Engineer: The target is a transporter from Geobacter soli, possibly a single domain of it: MKVSARNVLLGTVSGITRGAVNAEVSLALKGGPPIAAVVTNASIDSLGLAVGKEAYAIVKASSIIIGTDLHGATVSARNIMCGTIVKVIEGPVSTEVDVEIGAGNTLSAVITHESAVRLGLREGGHACALFKASSVILGVN

The starting design is a 64-residue minibinder: GESRFERKFRAFARRRGIDADAALREFKRLKREDKSKFFQIFNYLQQGYEEEAAALVREALRAS

Folding the sequences together gives this model.
Amino acid sequence: MKVSARNVLLGTVSGITRGAVNAEVSLALKGGPPIAAVVTNASIDSLGLAVGKEAYAIVKASSIIIGTDLHGATVSARNIMCGTIVKVIEGPVSTEVDVEIGAGNTLSAVITHESAVRLGLREGGHACALFKASSVILGVN
Amino acid sequence: GESRFERKFRAFARRRGIDADAALREFKRLKREDKSKFFQIFNYLQQGYEEEAAALVREALRAS
Repeated sequence: MKVSARNVLLGTVSGITRGAVNAEVSLALKGGPPIAAVVTNASIDSLGLAVGKEAYAIVKASSIIIGTDLHGATVSARNIMCGTIVKVIEGPVSTEVDVEIGAGNTLSAVITHESAVRLGLREGGHACALFKASSVILGVN
Repeated sequence: GESRFERKFRAFARRRGIDADAALREFKRLKREDKSKFFQIFNYLQQGYEEEAAALVREALRAS
């Protein structure tokens, strides 16, 4: 799969919970908890999603919020993945932050330079990546 | 003292039949020496996947 989004994570559908018009899909990643995605019921059908189906979670780097010290915090974002900051690249207006969340999986976020400085983000530090289930695009081959 | 997270981790280990002191000691060692596995366990626990977290803790205890 070739897409411009920086985050493409391969997983296996481990659960589907249908609502009236939308469904929540759990996508099990190797070596970590599943990613939650909210897609239309029509997407379930058109993509042929079922438990056991291989699928990709696609997330734009700009849709990921980086936080520190999130112990005990309660947020509405369904996806919270914590790890080690392995890369911080400062650009003119934004900063790319890569967080290795285990088992070789890395999430890349693009945040404002001001936010990166305020949070004290540096290689070797710890951070959590947060993103909404509705911000996850599911793809299949 | 022991932090709230450490108390929660011990309770998890006990629920899964793992020696709580050994498990917490190993988890702290992973934070220093194998952050990838540390965060694998942490992320499973944060999301309530205790069976998966316990499997990784037992694996780490066997290897140490």

How does it sit?

Analyst: All structures here are modelled, so every binding effect is a prediction rather than a measurement. The binder lays its third helix across the target's strands and nearby loops. Binder Phe39, Phe42 and Asn43 gather around target Cys82, while binder Tyr44, Gln47 and Tyr49 cover target Pro33. Several hydrogen bonds reach the target's backbone, including those from binder Asn43 to Cys82 and Ile101. This design is our first template, the best so far against which a mutant is judged.

Engineer: Does p.Lys35Leu/p.Ser36Thr/p.Asn43Arg/p.Tyr49Ile bind more tightly or more loosely than the template?

Analyst: Far more loosely, by prediction, with no reliable placement on the target. Binder Asn43 fits against target Pro33, Met81 and Cys82, where a long, charged arginine may be unable to reproduce its hydrogen bonds. The other three substitutions could share the blame.

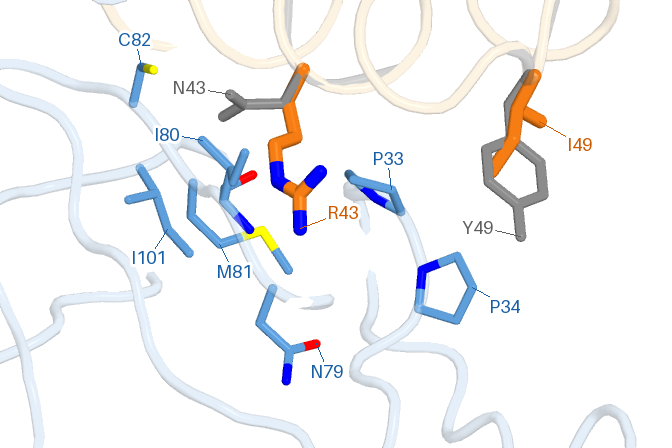
The p.Asn43Arg/p.Tyr49Ile substitutions overlaid on the template's pose near target Pro33, Pro34, Met81 and Cys82, with old side chains gray, new ones orange and target residues blue. Throughout, dashed lines are the polar contacts of just the one model drawn; only those that persist from model to model count as bonds in the text.

Engineer: Is p.Lys35Asn/p.Ser36Thr/p.Tyr44Gln likely to make the binder stickier?

Analyst: No, it is predicted to be much less sticky, and no dependable complex emerges. Binder Tyr44 lies over target Gly31, Gly32 and Pro33. Glycines expose flat backbone that suits a ring, so glutamine may cover it poorly, though its effect is not isolated.

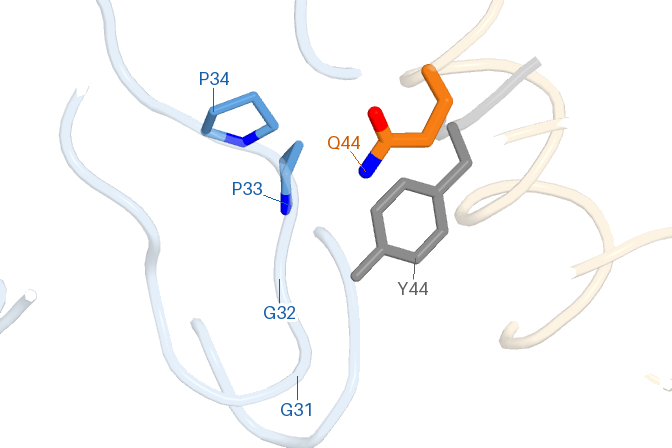
The p.Tyr44Gln substitution beside target Gly31, Gly32, Pro33 and Pro34.

Engineer: What is the effect of p.Phe38Tyr?

Analyst: Neutral, as modelled. Neither ring at binder position 38 keeps a steady contact with the target, so the added hydroxyl apparently has little to offer. The template stays.

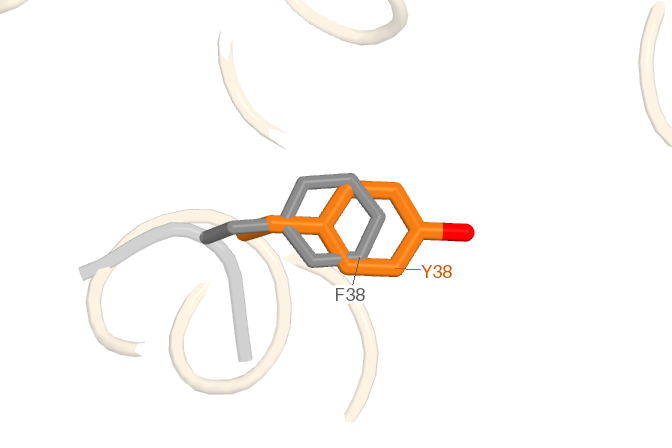
The p.Phe38Tyr substitution, with no target residue near enough to draw.

Engineer: Summarise the binding consequence of p.Lys31Leu.

Analyst: Enhanced binding is predicted. On the binder's second helix, Lys31 only grazes target His126, whereas leucine rests against it. A compact nonpolar side chain probably suits the histidine ring better than a flexible, charged one. This mutant becomes the template.

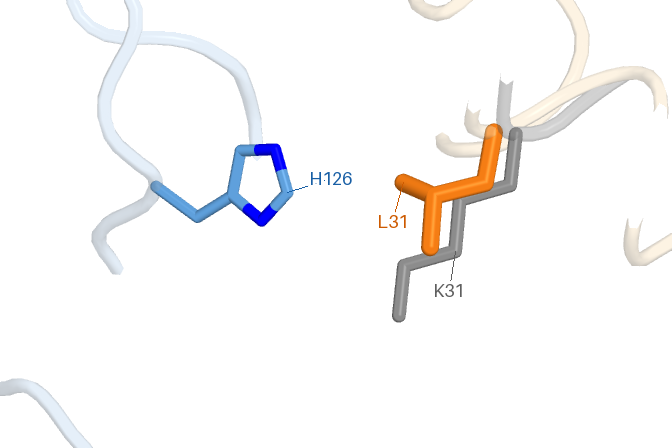
The p.Lys31Leu substitution beside target His126.

Engineer: Is p.Phe42Leu a better binder than that template?

Analyst: No, it is computed to be poorer, and it is set aside. Binder Phe42 presses against target Cys82, while the smaller leucine hardly reaches it. That suggests a cost to leaving this nonpolar spot less covered.

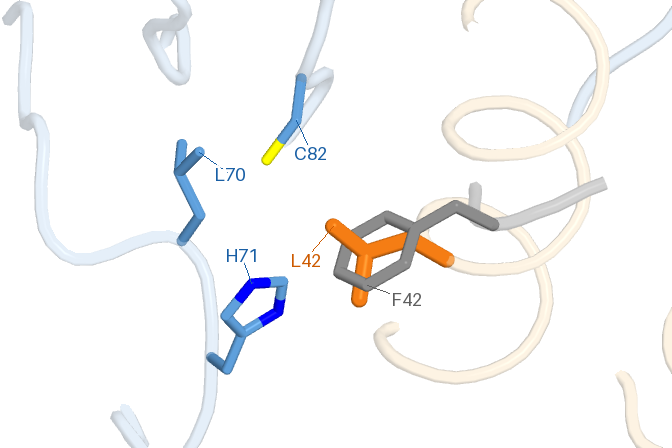
The p.Phe42Leu substitution near target Leu70, His71 and Cys82.

Engineer: Does p.Ser36Asn/p.Gln40Phe/p.Tyr44Glu tighten or loosen binding?

Analyst: It loosens predicted binding greatly, leaving the binder's position uncertain. In the template, binder Ser36, Gln40 and Tyr44 hydrogen-bond to the backbone of target Ala103, Gly31 and Gly32, respectively. Phenylalanine cannot supply glutamine's bond, and glutamate puts a charge where a ring lay. Both are plausible costs, but they cannot be separated here.

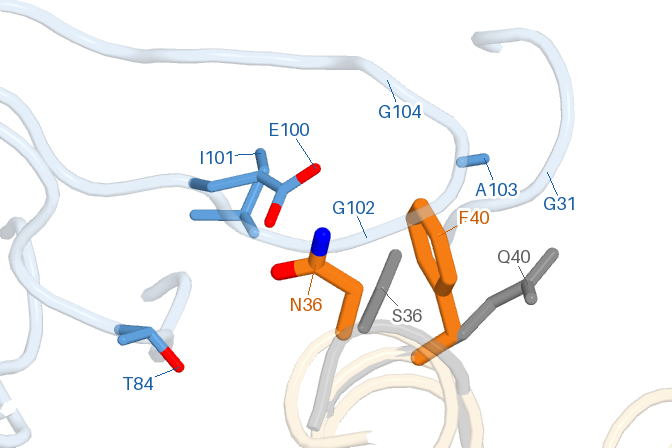
The p.Ser36Asn/p.Gln40Phe substitutions overlaid on the template's pose near target Gly31, Glu100 and Ala103.

Engineer: Would p.Leu31Phe/p.Ser36Pro/p.Phe39Ala be stickier?

Analyst: No, expect it to be far less sticky, with no convincing bound arrangement. Alanine removes the binder ring that covers target Cys82, Gly83 and His126. Proline removes the hydroxyl at binder position 36, and phenylalanine adds bulk at 31. Any of these might contribute.

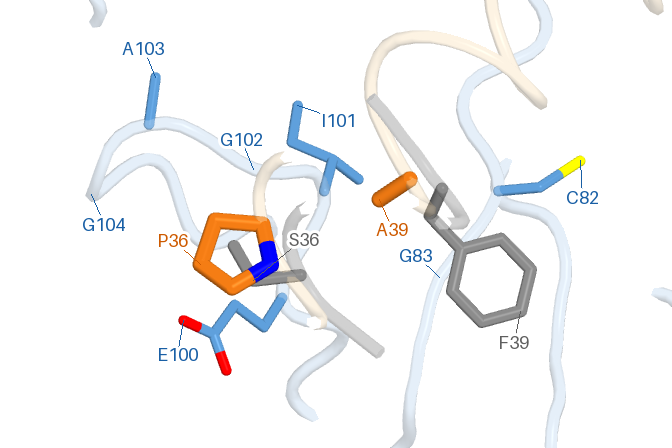
The p.Ser36Pro/p.Phe39Ala substitutions near target Cys82, Gly83, Glu100 and Ala103.

Engineer: What does p.Gln46Leu do for binding?

Analyst: Positive, in the prediction. Binder Gln46 merely brushes target Ile80 and Cys82, but leucine settles onto Ile80. Pairing two aliphatic side chains likely shields both from water. Leu46 joins Leu31 in the template.

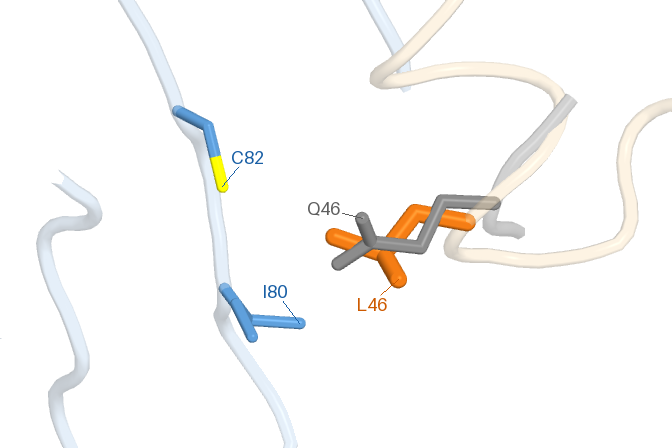
The p.Gln46Leu substitution beside target Ile80 and Cys82.

Engineer: How would you sum up p.Tyr44Phe?

Analyst: Essentially unaltered binding, as computed. The hydrogen bond to the backbone of target Gly32 disappears, while the ring still covers Gly31, Gly32 and Pro33. The ring therefore seems to matter more than the hydroxyl. The template keeps Tyr44.

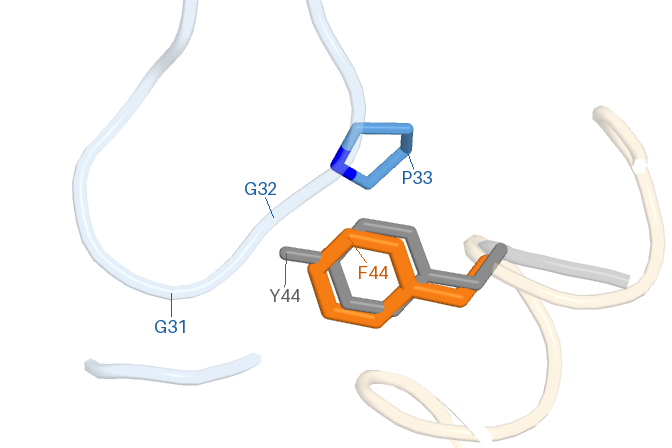
The p.Tyr44Phe substitution beside target Gly31, Gly32 and Pro33.

Engineer: Does p.Phe39Thr give a better binder?

Analyst: No, a far poorer one is predicted, without a trustworthy docking position. This time binder Phe39 changes alone. Small, polar threonine probably cannot span target Cys82, Gly83 and His126 as the ring does, and its branching is also less favorable in a helix.

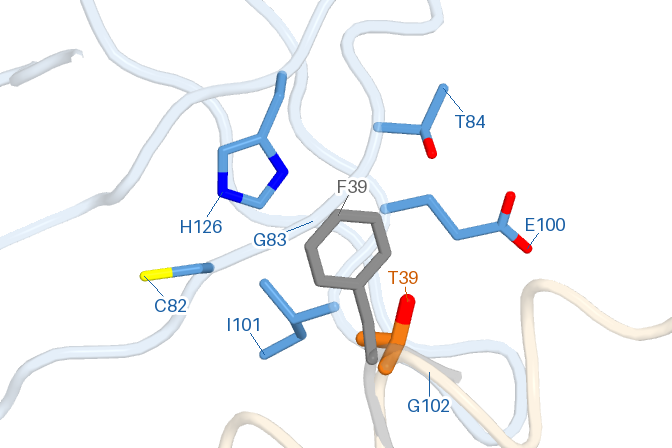
The p.Phe39Thr substitution near target Cys82, Gly83 and His126.

Engineer: Is binding tighter or looser with p.Leu31Ile/p.Lys35Ile/p.Phe42Tyr/p.Tyr49Trp?

Analyst: Much looser, in the model. Binder Ile31 loses hold of target His126, binder Trp49 keeps target Pro34 but loses Pro33, and binder Tyr44 slips off target Gly31. Binder Tyr42 still meets target Cys82, and position 35 remains marginal. The scattered packing losses may add up.

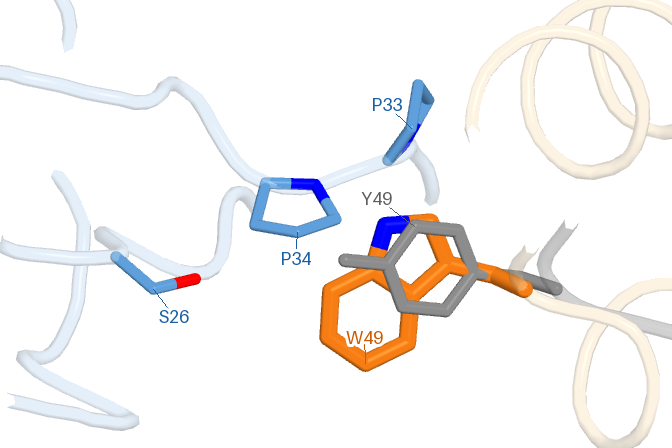
The p.Tyr49Trp substitution near target Ser26, Pro33 and Pro34.

Engineer: Is p.Phe42Leu/p.Tyr44Phe/p.Gln47Met likely to be stickier?

Analyst: Yes, it is predicted to be stickier, and all three substitutions enter the template. Binder Gln47 touches target Pro33 and hydrogen-bonds to the backbone of Ile80. Flexible, nonpolar methionine gives up that bond but lies along target Pro33, Arg78, Asn79 and Ile80. Binder Leu42 now sits against target Cys82, and binder Phe44 covers target Gly32 and Pro33.

Elsewhere, binder Phe5 meets target His71, while binder Ser36 and Asn43 lose their bonds to target Ala103 and Ile101. Met47 is a tempting explanation, since neither companion helps alone, but only the combination is shown to gain.

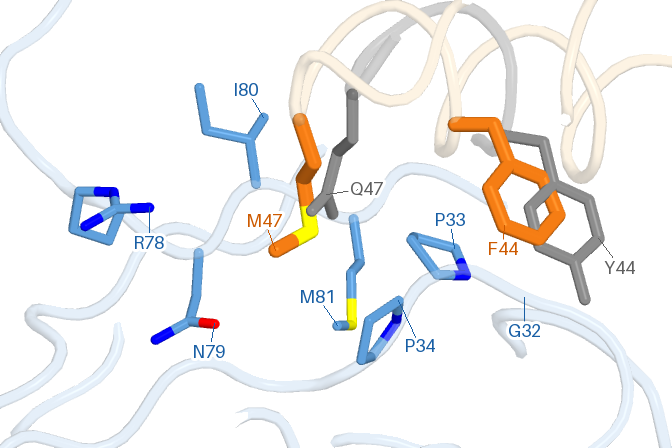
The p.Tyr44Phe/p.Gln47Met substitutions near target Gly32, Pro33, Arg78, Asn79 and Ile80.

Engineer: On this template, what is the effect of p.Phe38Tyr?

Analyst: Neutral again, by prediction. The hydroxyl now hydrogen-bonds to target His71, where phenylalanine has no lasting contact, and binder Leu42 also meets that histidine. The added contacts do not explain the level result. The template is unchanged.

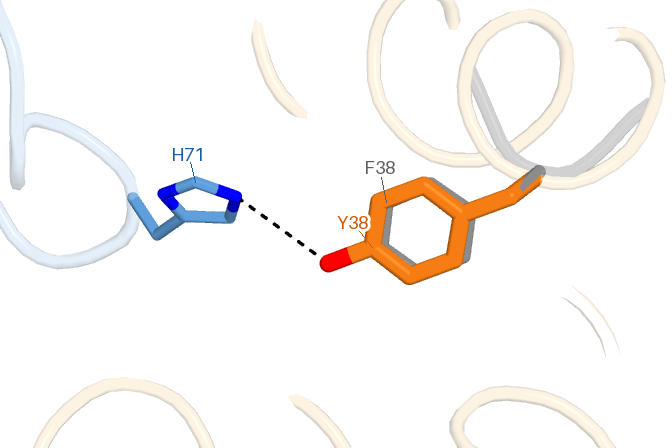
The p.Phe38Tyr substitution beside target His71.

Engineer: Summarise the consequence of p.Glu26Ile/p.Lys35Pro/p.Phe38Tyr/p.Tyr49Gly.

Analyst: Modelled binding is enhanced, making this the template. The new side chains hardly explain it. Binder Ile26 stays clear of the target, binder Pro35 and Tyr38 only skim target Thr84 and His71, and glycine gives up binder Tyr49's packing against target Pro33 and Pro34.

The binder may instead seat differently. Its Leu31 regains packing against target His126, and its Ser36 and Asn43 hydrogen-bond to target Glu100 and Ile101, although its Gln40 loses packing against target Gly31. No single substitution can take the credit.

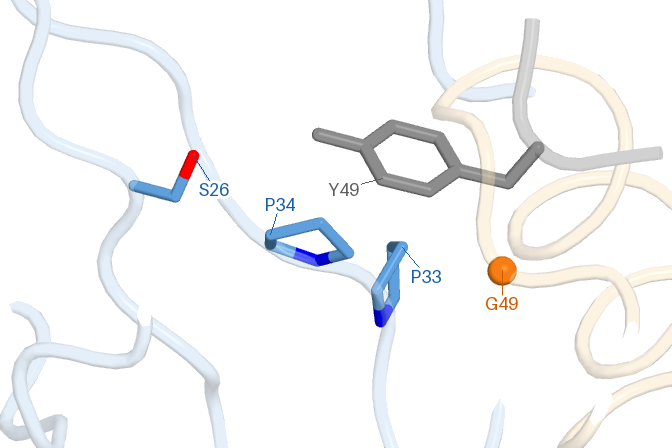
The p.Tyr49Gly substitution near target Ser26, Pro33 and Pro34.

Engineer: Is p.Pro35Leu/p.Leu42Tyr/p.Leu46Lys/p.Met47Ala a better binder than the template?

Analyst: No, it is expected to be much poorer, and the model cannot place it with confidence. Lysine brings charge to where binder Leu46 meets target Ile80. Alanine lacks binder Met47's reach across target Pro33, Pro34, Arg78, Asn79 and Met81. Losing this nonpolar cover is a plausible cause, though the other substitutions may also matter.

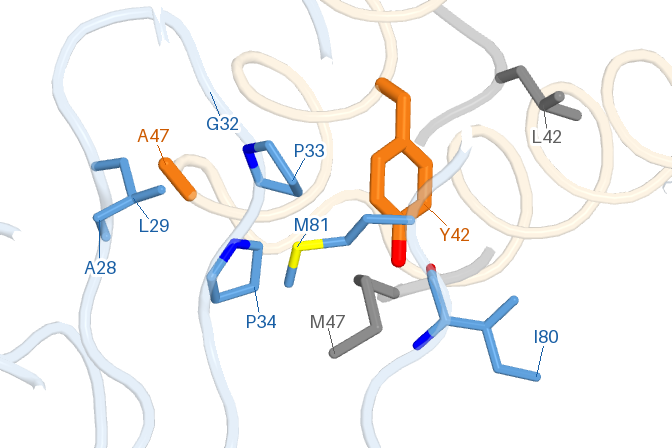
The p.Leu42Tyr/p.Met47Ala substitutions overlaid on the template's pose near target Pro33, Pro34, Ile80 and Met81.

Engineer: Does p.Phe5Tyr/p.Ser36Lys/p.Gln40Ser hold more tightly or more loosely?

Analyst: More loosely, as predicted, so the template stands. Binder Lys36 replaces serine's hydrogen bond to target Glu100 with a salt bridge. However, the short binder Ser40 loses glutamine's bond to target Gly31 and scarcely reaches Gly102, and binder Phe44 also leaves Gly31. Binder position 5 has no steady contact either way. The salt bridge apparently does not make up for the losses.

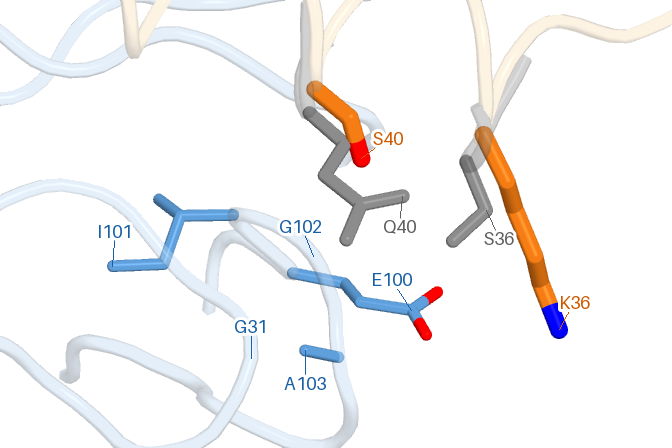
The p.Ser36Lys/p.Gln40Ser substitutions near target Gly31, Glu100 and Gly102.

Engineer: Which design is best overall?

Analyst: The one carrying p.Glu26Ile/p.Lys31Leu/p.Lys35Pro/p.Phe38Tyr/p.Phe42Leu/p.Tyr44Phe/p.Gln46Leu/p.Gln47Met/p.Tyr49Gly. It is predicted to bind far better than the start, with a confidently modelled interface. Its sequence is: GESRFERKFRAFARRRGIDADAALRIFKRLLREDPSKYFQILNFLLMGGEEEAAALVREALRAS

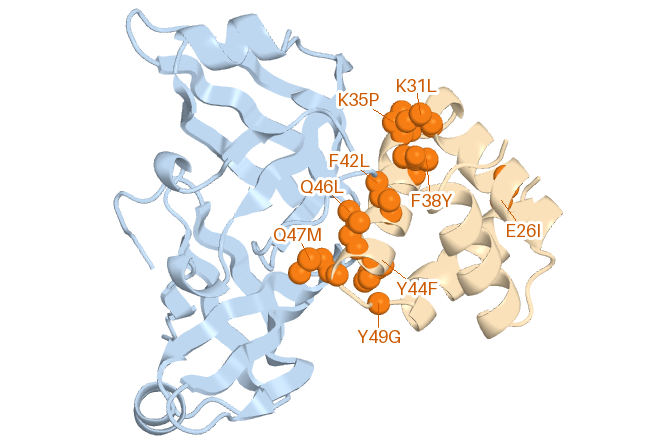
The whole final complex, with the target pale blue, the binder pale orange and side chains that differ from the start as orange spheres.

Engineer: What does this target want from a binder?

Analyst: The predictions favor a largely nonpolar helix face with a few well-placed polar groups. They favor rings at binder position 39, over target Cys82, Gly83 and His126, and at 44, over target Gly31 to Pro33, where phenylalanine and tyrosine both serve. Leucines at binder positions 31 and 46 suit target His126 and Ile80, and binder Met47 spans the strands around target Pro33 and Met81. Binder position 42 should cover target Cys82, with leucine favored only in combination.

The polar contacts in the favored design run from binder Ser36 to target Glu100, from binder Gln40 to the backbone of target Gly31, and from binder Asn43 to the backbone of target Cys82 and Ile101.

The clearest thing to avoid is a small side chain at binder position 39. Charges at 43, 44 or 46, loss of the ring at 44, and short side chains at 40 or 47 also look unfavorable, although that evidence comes only from mutants with several substitutions.